# Side-chain edits in a minibinder against an anti-sigma-factor antagonist

The starting design was a helical minibinder of 92 residues, modeled against an anti-sigma-factor antagonist from Methanofollis.

Target sequence: MEDQRVAITERPAGDTSVISIVGRLDATSSAAASLALEQSISQGKHAIILDLSDLAYTSSSGLRVFLVALKQMRKAGGEVLIARPTPHVMEVFAIAGFDRIIPIYESVDEALAAAEKA

Starting binder: MEAKLIAGGDYLAKHGNDESTRAFFDYLDAEAKNDAELVVYVARVVLYFLIYSPDDNDAGVESFFKNAVAFVERKAEGSPKLQALLRILRGE

A model of the two together, with the target as the first chain:
């Protein structure tokens, strides 16, 4: 059985990478997401924008993936921004308090603008 | 209360064990006025635990989550809010 429940793509936007995460982030898919984010972080970009418009679900495993990425980027002097979380994912973020530590934007364009001003 | 959630998460991430973790969740249970407030307290201490946890602390993270799940399981019967938190903590 294919148990890859997440698809991750990346596109550059100057000194920023826009990473789209599609599907579900749970205990079975988090390792793949971690590897993809780690590879993107190693490129030395100033910022990473997580486009979550097609992320249907996240759990504590997914939140940990995002926190690890945030820590790695901040250690390298960069930042992580979130764009367009779905209503369910936004609810999880609000419960966990994630919106207090990672900026969340309504669009990728707004997140890109914010990243350039940083 | 927020300062106590931050300090608790930090302490448990760096020095916690099963006993101190259970005691801290029991403290949160005693302080919460209702299930909604307990959900917030538990979720916040989990967040701060993860923020302050050393990068190479997978065993500590696993143990902490087992304690958090066990605590919420005991409280979740009849509580849709705690049942929702439990699903998030289990990675489901």
């Amino acid at each position: 059985m294919e148990d890859q429940r997440v698809a991750i793509t990346e596109r550059p936007a100057g000194d920023t990478s826009v990473i789209s995460i599609v599907g579900r982030l749970d205990a079975t898919s988090s390792a793949a997401a971690s590897l993809a984010l780690e590879q993107s972080i190693s490129q030395g970009k100033h910022a990473i924008i997580l486009d979550l418009s097609d992320l249907a679900y996240t759990s504590s495993s997914g939140l940990r993936v995002f926190l690890v990425a945030l820590k790695q980027m901040r250690k390298a002097g960069g930042e992580v921004l979130i764009a367009r979380p779905t209503p369910h994912v936004m609810e999880v973020f609000a419960i966990a308090g994630f919106d207090r530590i990672i900026p969340i934007y309504e669009s990728v364009d707004e997140a890109l603008a914010a990243a350039e001003k940083a | 209360m927020e300062a106590k959630l931050i300090a608790g998460g930090d302490y448990l991430a760096k020095h916690g064990n099963d006993e101190s973790t259970r005691a801290f969740f029991d403290y949160l249970d005693a302080e919460a006025k209702n299930d909604a407030e307990l959900v917030v307290y538990v979720a916040r201490v989990v967040l701060y635990f993860l923020i302050y946890s050393p990068d190479d602390n997978d065993a500590g993270v696993e143990s902490f989550f087992k304690n958090a799940v066990a605590f919420v399981e005991r409280k979740a019967e009849g509580s849709p809010k705690l049942q929702a938190l439990l699903r998030i903590l289990r990675g489901e």

The binder's third helix lay across a largely nonpolar surface formed by target Leu67, Ile95, Gly97, Phe98 and Ile101. Near the end of that helix, the backbone hydrogen-bonded to target Lys71. From the fourth helix, Asp58 formed a salt bridge with target Arg64, while the fifth helix and the tail met target Ser60, Ala27 and Tyr57.

All structures here were computed, so every effect on binding is a prediction rather than a measurement. Each step edited the reference, meaning the best design so far, and was compared with it.

## Step 1: Lysine in place of Arg44

Binder Arg44, on the third helix, rested against target Gly97 and Arg100, close to the latter's positive charge. With lysine there, the design ranked lower, and arginine stayed.

The variant could not be placed reliably on the target. Lysine keeps the charge but lacks arginine's broad, flat tip, which may have mattered, though there were no dependable contacts to confirm it.

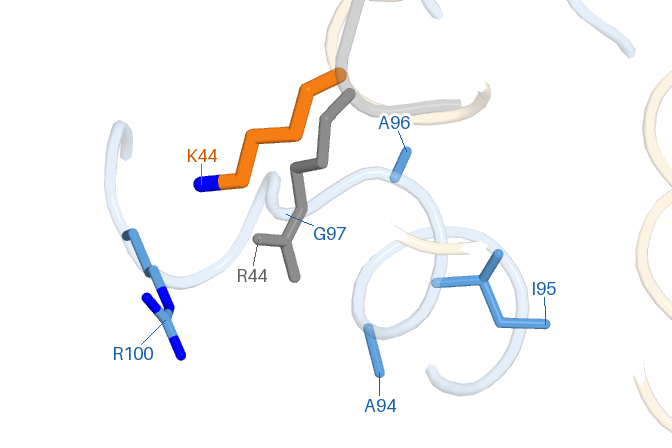
Lysine in place of Arg44 near target Gly97 and Arg100, with the old side chain in gray, the new one in orange and target residues in blue. These views use one predicted model apiece and draw its polar contacts as dashes; the text follows the consensus of the predictions, so the two can differ.

## Step 2: Leucine in place of Ala43

The neighboring binder residue, Ala43, touched target Ile95. Leucine was predicted to stabilize the complex, and this variant became the reference.

The longer side chain reached target Ala96 as well as Ile95. Binder Arg44 stopped leaning on target Arg100 and hydrogen-bonded to the backbone of Ile95 and Ala96. Farther away, binder Glu2 gained a salt bridge with target Arg100, and binder Ile88 lost touch with target Val92. Fuller nonpolar packing and a better-seated Arg44 probably both contributed.

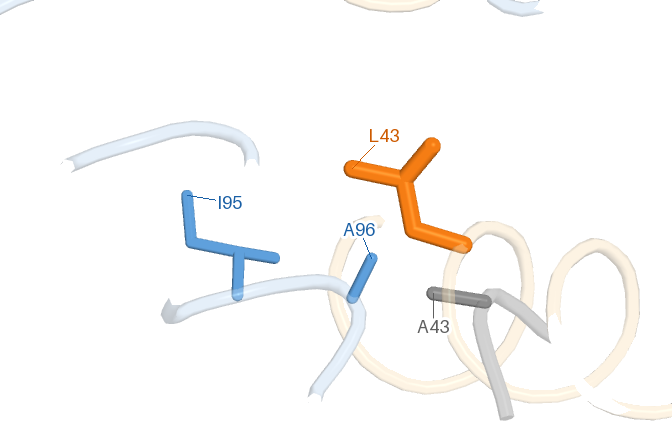
Leucine in place of Ala43, beside target Ile95 and Ala96.

## Step 3: Tryptophan in place of Leu47

One helical turn along, binder Leu47 sat against target Leu67, Gly97 and Phe98. Tryptophan came out far behind in the prediction and was dropped.

No trustworthy arrangement of the complex emerged. A plausible reading is that the rigid double ring needed more room than this spot offered.

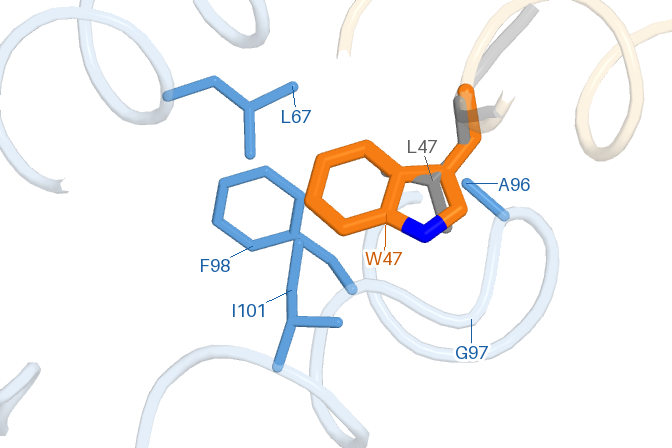
Tryptophan in place of Leu47, with the variant overlaid on the earlier design's pose near target Leu67, Gly97 and Phe98.

## Step 4: Leucine in place of Ile51

Binder Ile51 contacted target Leu67 and Ile101, and its backbone hydrogen-bonded to target Lys71. The edit was expected to enhance affinity, so it was carried forward.

Leucine kept the Lys71 bond and the Ile101 contact but no longer packed against Leu67. Those contacts do not explain the gain, though leucine's greater preference for helices may have helped.

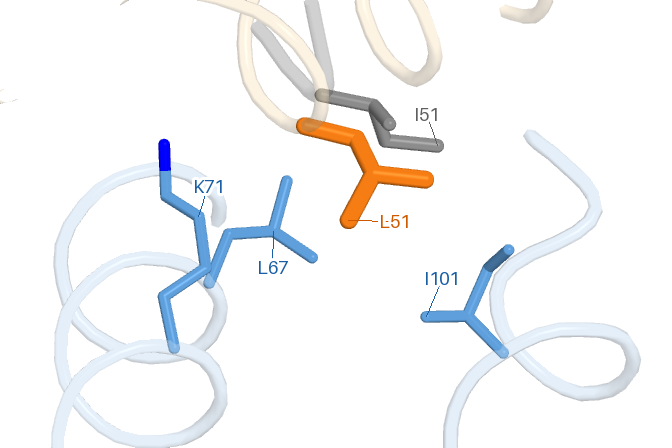
Leucine in place of Ile51, with target Leu67, Lys71 and Ile101.

## Step 5: Isoleucine in place of Glu92

The binder's last residue, Glu92, made a hydrogen bond from its backbone to target Tyr57. The isoleucine variant ranked far lower, leaving the reference unchanged.

Ile92 lay against target Ser60, and the Tyr57 bond was gone. The nonpolar side chain may have drawn the tail away from a more useful position.

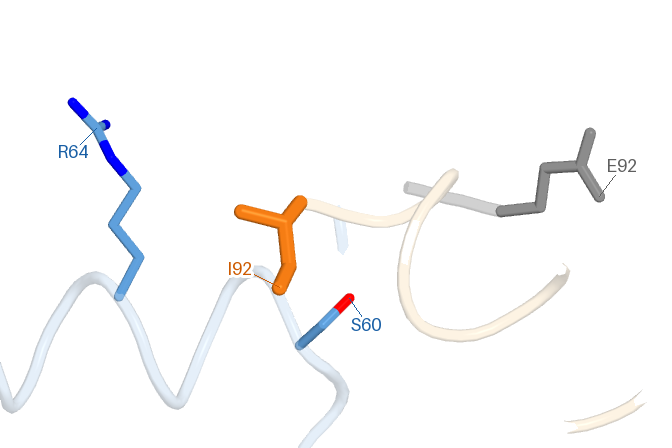
Isoleucine in place of Glu92, with the old binder overlaid on the new pose near target Ser60 and Arg64.

## Step 6: Glutamate in place of Asp55, valine in place of Leu89

Asp55, in a binder loop, formed a salt bridge with target Lys75, while the backbone of binder Leu89 hydrogen-bonded to target Ser60. Together, the edits were predicted to destabilize the complex greatly, and neither was kept.

Glu55 only grazed target Gln72 and Lys75. Val89 preserved the backbone bond, but binder Leu51 lost its contact with target Ile101. The missing salt bridge or valine's poor fit in a helix could have been responsible, and the paired edits left the two inseparable.

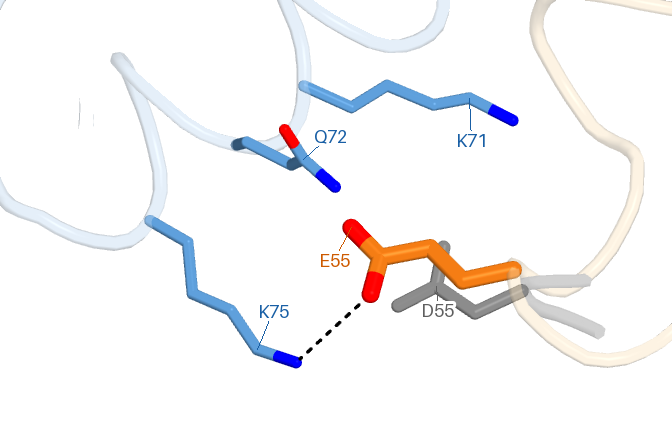
Glutamate in place of Asp55, near target Lys71, Gln72 and Lys75.

## Step 7: Serine in place of Leu47

In the current reference, binder Leu47 touched target Leu67, Gly97, Phe98 and Ile101. Serine came out ahead in the prediction and joined the reference.

Ser47 traded that packing for a hydrogen bond to the backbone of target Ala96. Binder Arg44 gained a bond to the backbone of target Ala94, while binder Tyr48 and Ile88 settled against target Ile101 and Ser60, respectively. Even a nonpolar surface can expose backbone groups that need partners. A small hydroxyl-bearing residue seemed to suit this one, consistent with bulky tryptophan's poor showing.

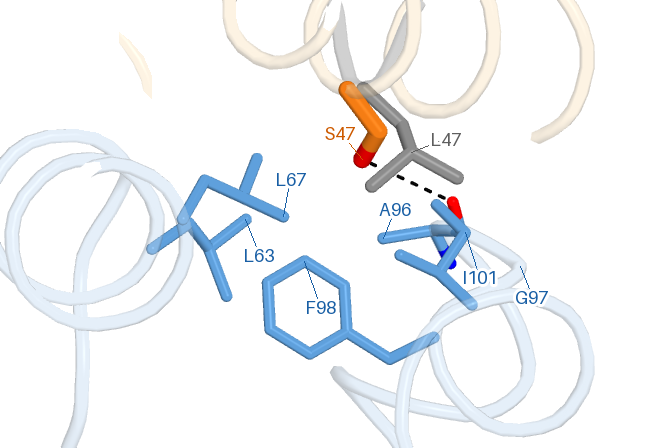
Serine in place of Leu47, among target Leu67, Ala96, Phe98 and Ile101.

## Step 8: Glutamine in place of Leu89

Binder Leu89, on the fifth helix, engaged target Ser60 through its backbone. Glutamine was expected to reduce affinity sharply, so leucine remained.

Gln89 hardly met Ser60. Binder Ile88 also lost its packing there, and binder Gly91 lost its backbone bond to target Ala27. Leucine may have held the end of the binder in shape, supporting contacts made by its neighbors.

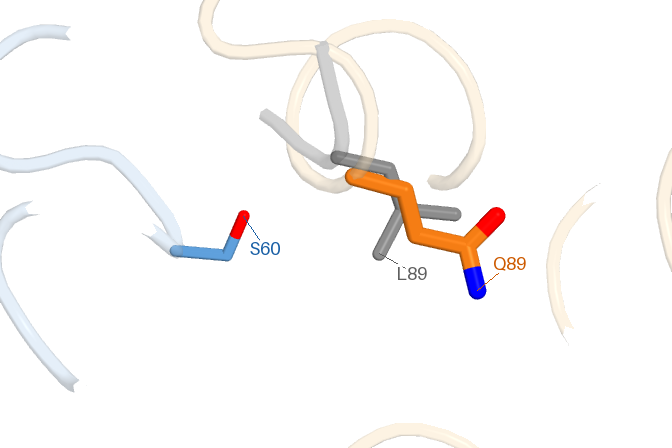
Glutamine in place of Leu89, beside target Ser60.

## Step 9: Glutamate in place of Leu50

Binder Leu50 lay against target Arg64 and Leu67, with its backbone bonded to target Lys71. This variant fell far behind in the prediction and was set aside.

Glu50 kept those contacts and added a salt bridge with Arg64, although binder Leu51 lost its bond to Lys71. The cost of stripping water from a charge beside Leu67 likely outweighed the new pairing, especially as Arg64 already had a partner in binder Asp58.

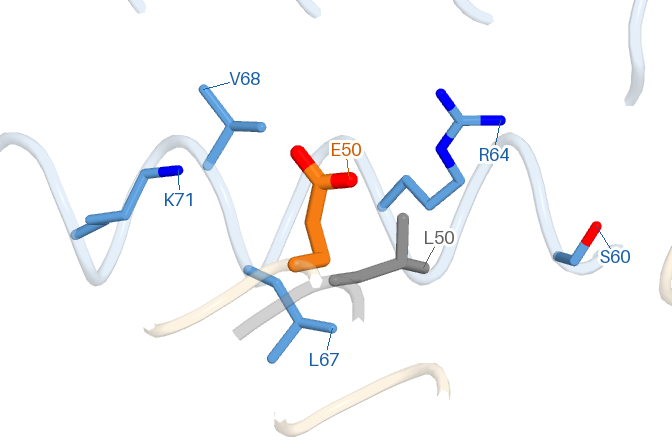
Glutamate in place of Leu50, with target Arg64, Leu67 and Lys71.

## Step 10: Lysine in place of Glu2, asparagine in place of Ile88

By now, binder Glu2 only brushed target Arg100. Binder Ile88 nestled against target Ser59 and Ser60, hydrogen-bonding to the latter through its backbone. The pair ranked far lower and was not retained.

Lys2 brought a positive charge near Arg100. Asn88 still touched Ser59 and hydrogen-bonded to Ser60, but the packing against Ser60 disappeared, as did the bond between binder Glu92 and target Tyr57. Repulsion or poorer packing might have contributed, but neither edit was tested alone.

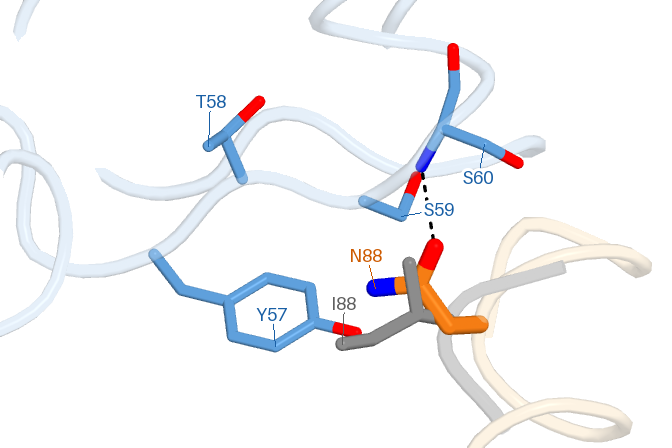
Asparagine in place of Ile88, near target Tyr57, Ser59 and Ser60.

## Step 11: Valine in place of Ile88

This edit trimmed a carbon from binder Ile88, where it met target Ser59 and Ser60. It was predicted to destabilize the complex substantially, and isoleucine stayed.

Val88 retained the backbone hydrogen bonds and the Ser59 contact but no longer packed against Ser60. That suggested the bonds alone were insufficient without a close side-chain fit.

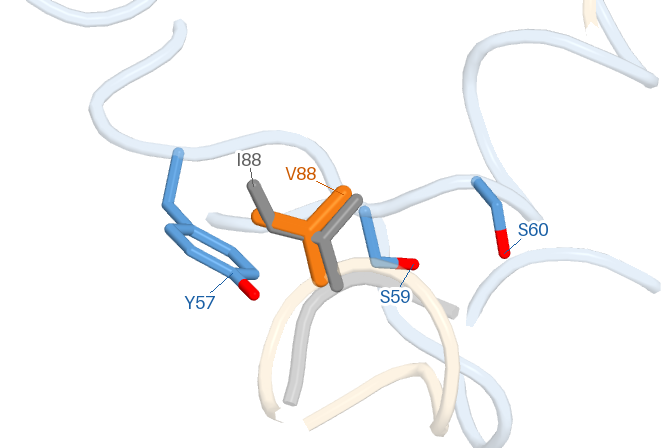
Valine in place of Ile88, with target Tyr57, Ser59 and Ser60.

## Step 12: Tyrosine in place of Ile88

Here an aromatic ring took over binder Ile88's spot against target Ser59 and Ser60. A large reduction in affinity was expected, and the reference held.

Tyr88 kept the old contacts, reached target Leu63 and Val92, and hydrogen-bonded to the backbone of Ser59. Across the interface, however, binder Leu51 lost its bond to target Lys71. Accommodating the ring may have shifted the binder, so that richer local contact came with a poorer overall fit.

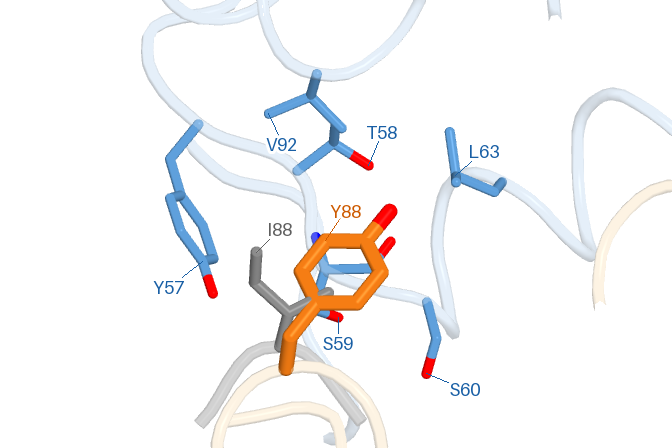
Tyrosine in place of Ile88, among target Ser59, Ser60, Leu63 and Val92.

## Step 13: Phenylalanine in place of Val39

Val39, on the binder's third helix, made only glancing contact with target Ile95. Phenylalanine ranked lower and was not adopted.

The ring did pack against Ile95, so the contacts offered no clear reason for the decline.

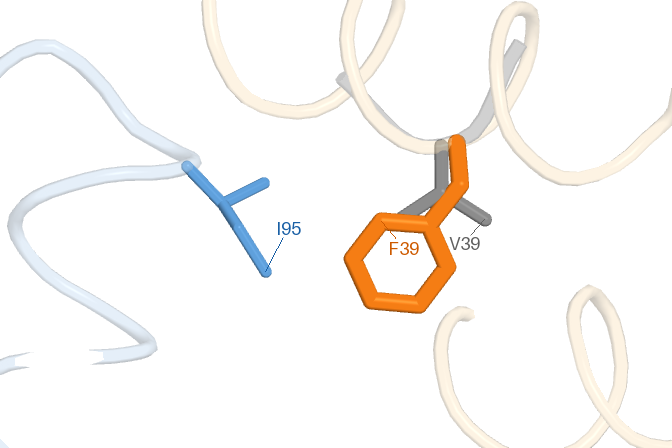
Phenylalanine in place of Val39, beside target Ile95.

## Step 14: Phenylalanine in place of Leu89

Binder Leu89 still met target Ser60 through a backbone hydrogen bond. With phenylalanine, the design came out behind in the prediction, so leucine was retained.

The Ser60 bond survived, but binder Gly91 lost its bond to target Ala27, as it had with glutamine. The setback was smaller this time, suggesting that nonpolar character helped but leucine's shape also mattered.

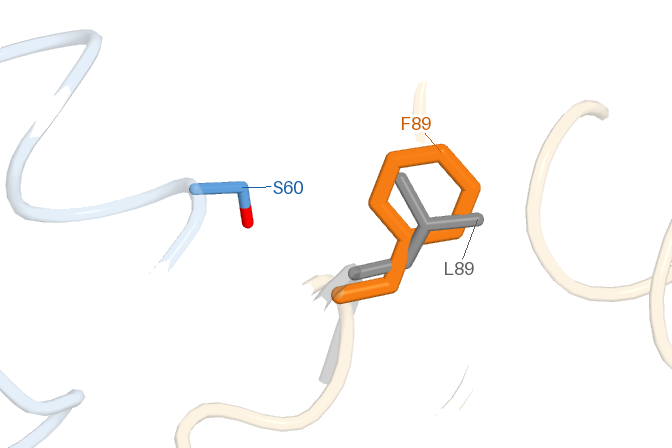
Phenylalanine in place of Leu89, next to target Ser60.

## Step 15: Arginine in place of Glu2, threonine in place of Ser47

Binder Glu2 scarcely reached target Arg100, and binder Ser47 hydrogen-bonded to the backbone of target Ala96. The combination was expected to enhance affinity, and both edits entered the reference.

Thr47 kept the hydrogen bond and added packing against target Phe98, plausibly through its extra methyl group. Arg2 lay against Arg100 despite their like charges, an arrangement arginine's flat tip can allow. Binder Arg44 lost contact with target Gly97. Either edit, or both, could have produced the gain.

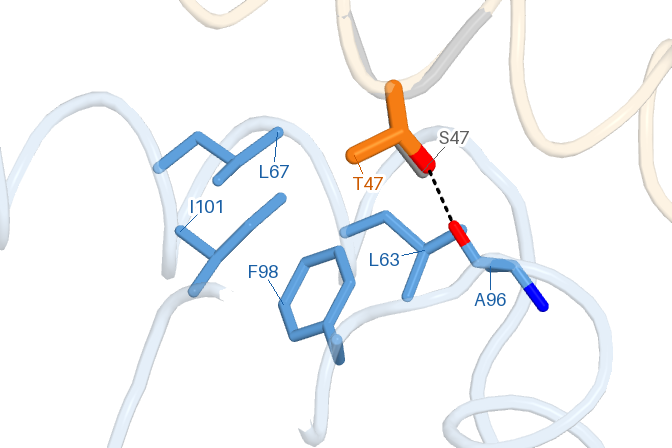
Threonine in place of Ser47, near target Leu67, Ala96 and Phe98.

## Step 16: Glutamate in place of Gln83

Gln83, on the binder's fifth helix, had no lasting contact with the target. The variant ranked about level with the reference and was not carried forward.

Glu83 likewise found no steady partner on the target, which probably explains why its charge mattered so little.

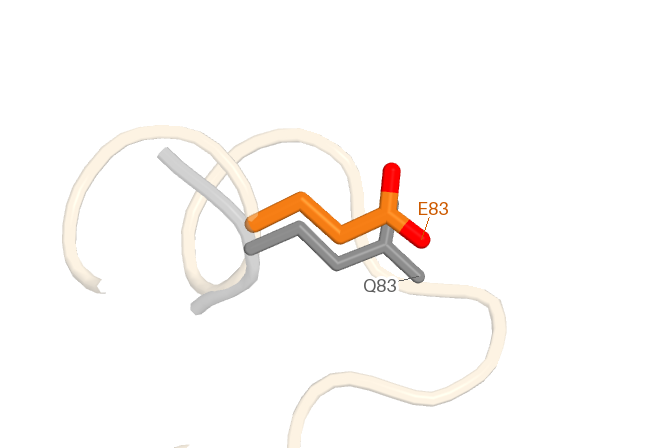
Glutamate in place of Gln83, with no target residue near enough to be drawn.

## The final design and what the predictions favor

The best design overall came from step 15 and ranked far higher than the start. It carried arginine in place of Glu2, leucine in place of Ala43, threonine in place of Leu47 and leucine in place of Ile51, and its interface was modeled with confidence.

Final binder: MRAKLIAGGDYLAKHGNDESTRAFFDYLDAEAKNDAELVVYVLRVVTYFLLYSPDDNDAGVESFFKNAVAFVERKAEGSPKLQALLRILRGE

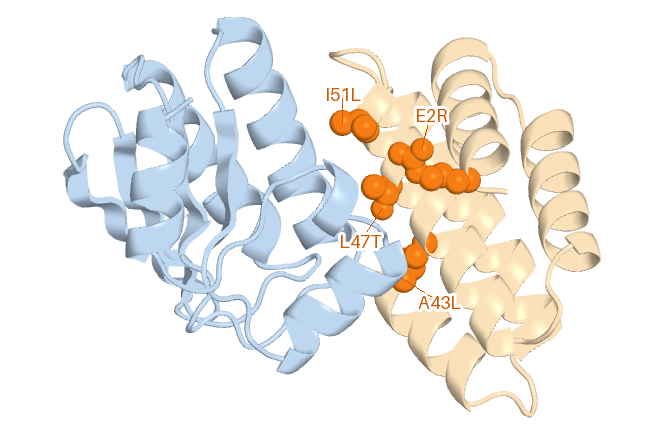
The whole final complex, with the target in pale blue, the binder in pale orange and side chains that differ from the start as orange spheres.

Along the binder's third helix, the predictions favored leucines around a small polar residue. Leu43 covered target Ile95 and Ala96, Leu50 met target Arg64 and Leu67, and Leu51 met target Lys71 and Ile101. Between them, serine or threonine at 47 joined Arg44 in hydrogen-bonding to the target's backbone from Ala94 to Ala96. Threonine's advantage over serine appeared only together with Arg2.

At the binder's far end, the preferred residues were isoleucine at 88, fitted against target Ser59 and Ser60, leucine at 89 and glutamate at 92, with the tail's backbone bonded to target Ala27 and Tyr57. The best design also kept binder Asp55 and Asp58 paired with target Lys75 and Arg64, respectively.

The predictions argued against aromatic bulk at binder positions 39, 47, 88 and 89, lysine at 44, a negative charge at 50, a shorter side chain at 88, glutamine at 89 and isoleucine at 92. Overall, they favored side chains sized to their sites that left the surrounding backbone hydrogen bonds intact.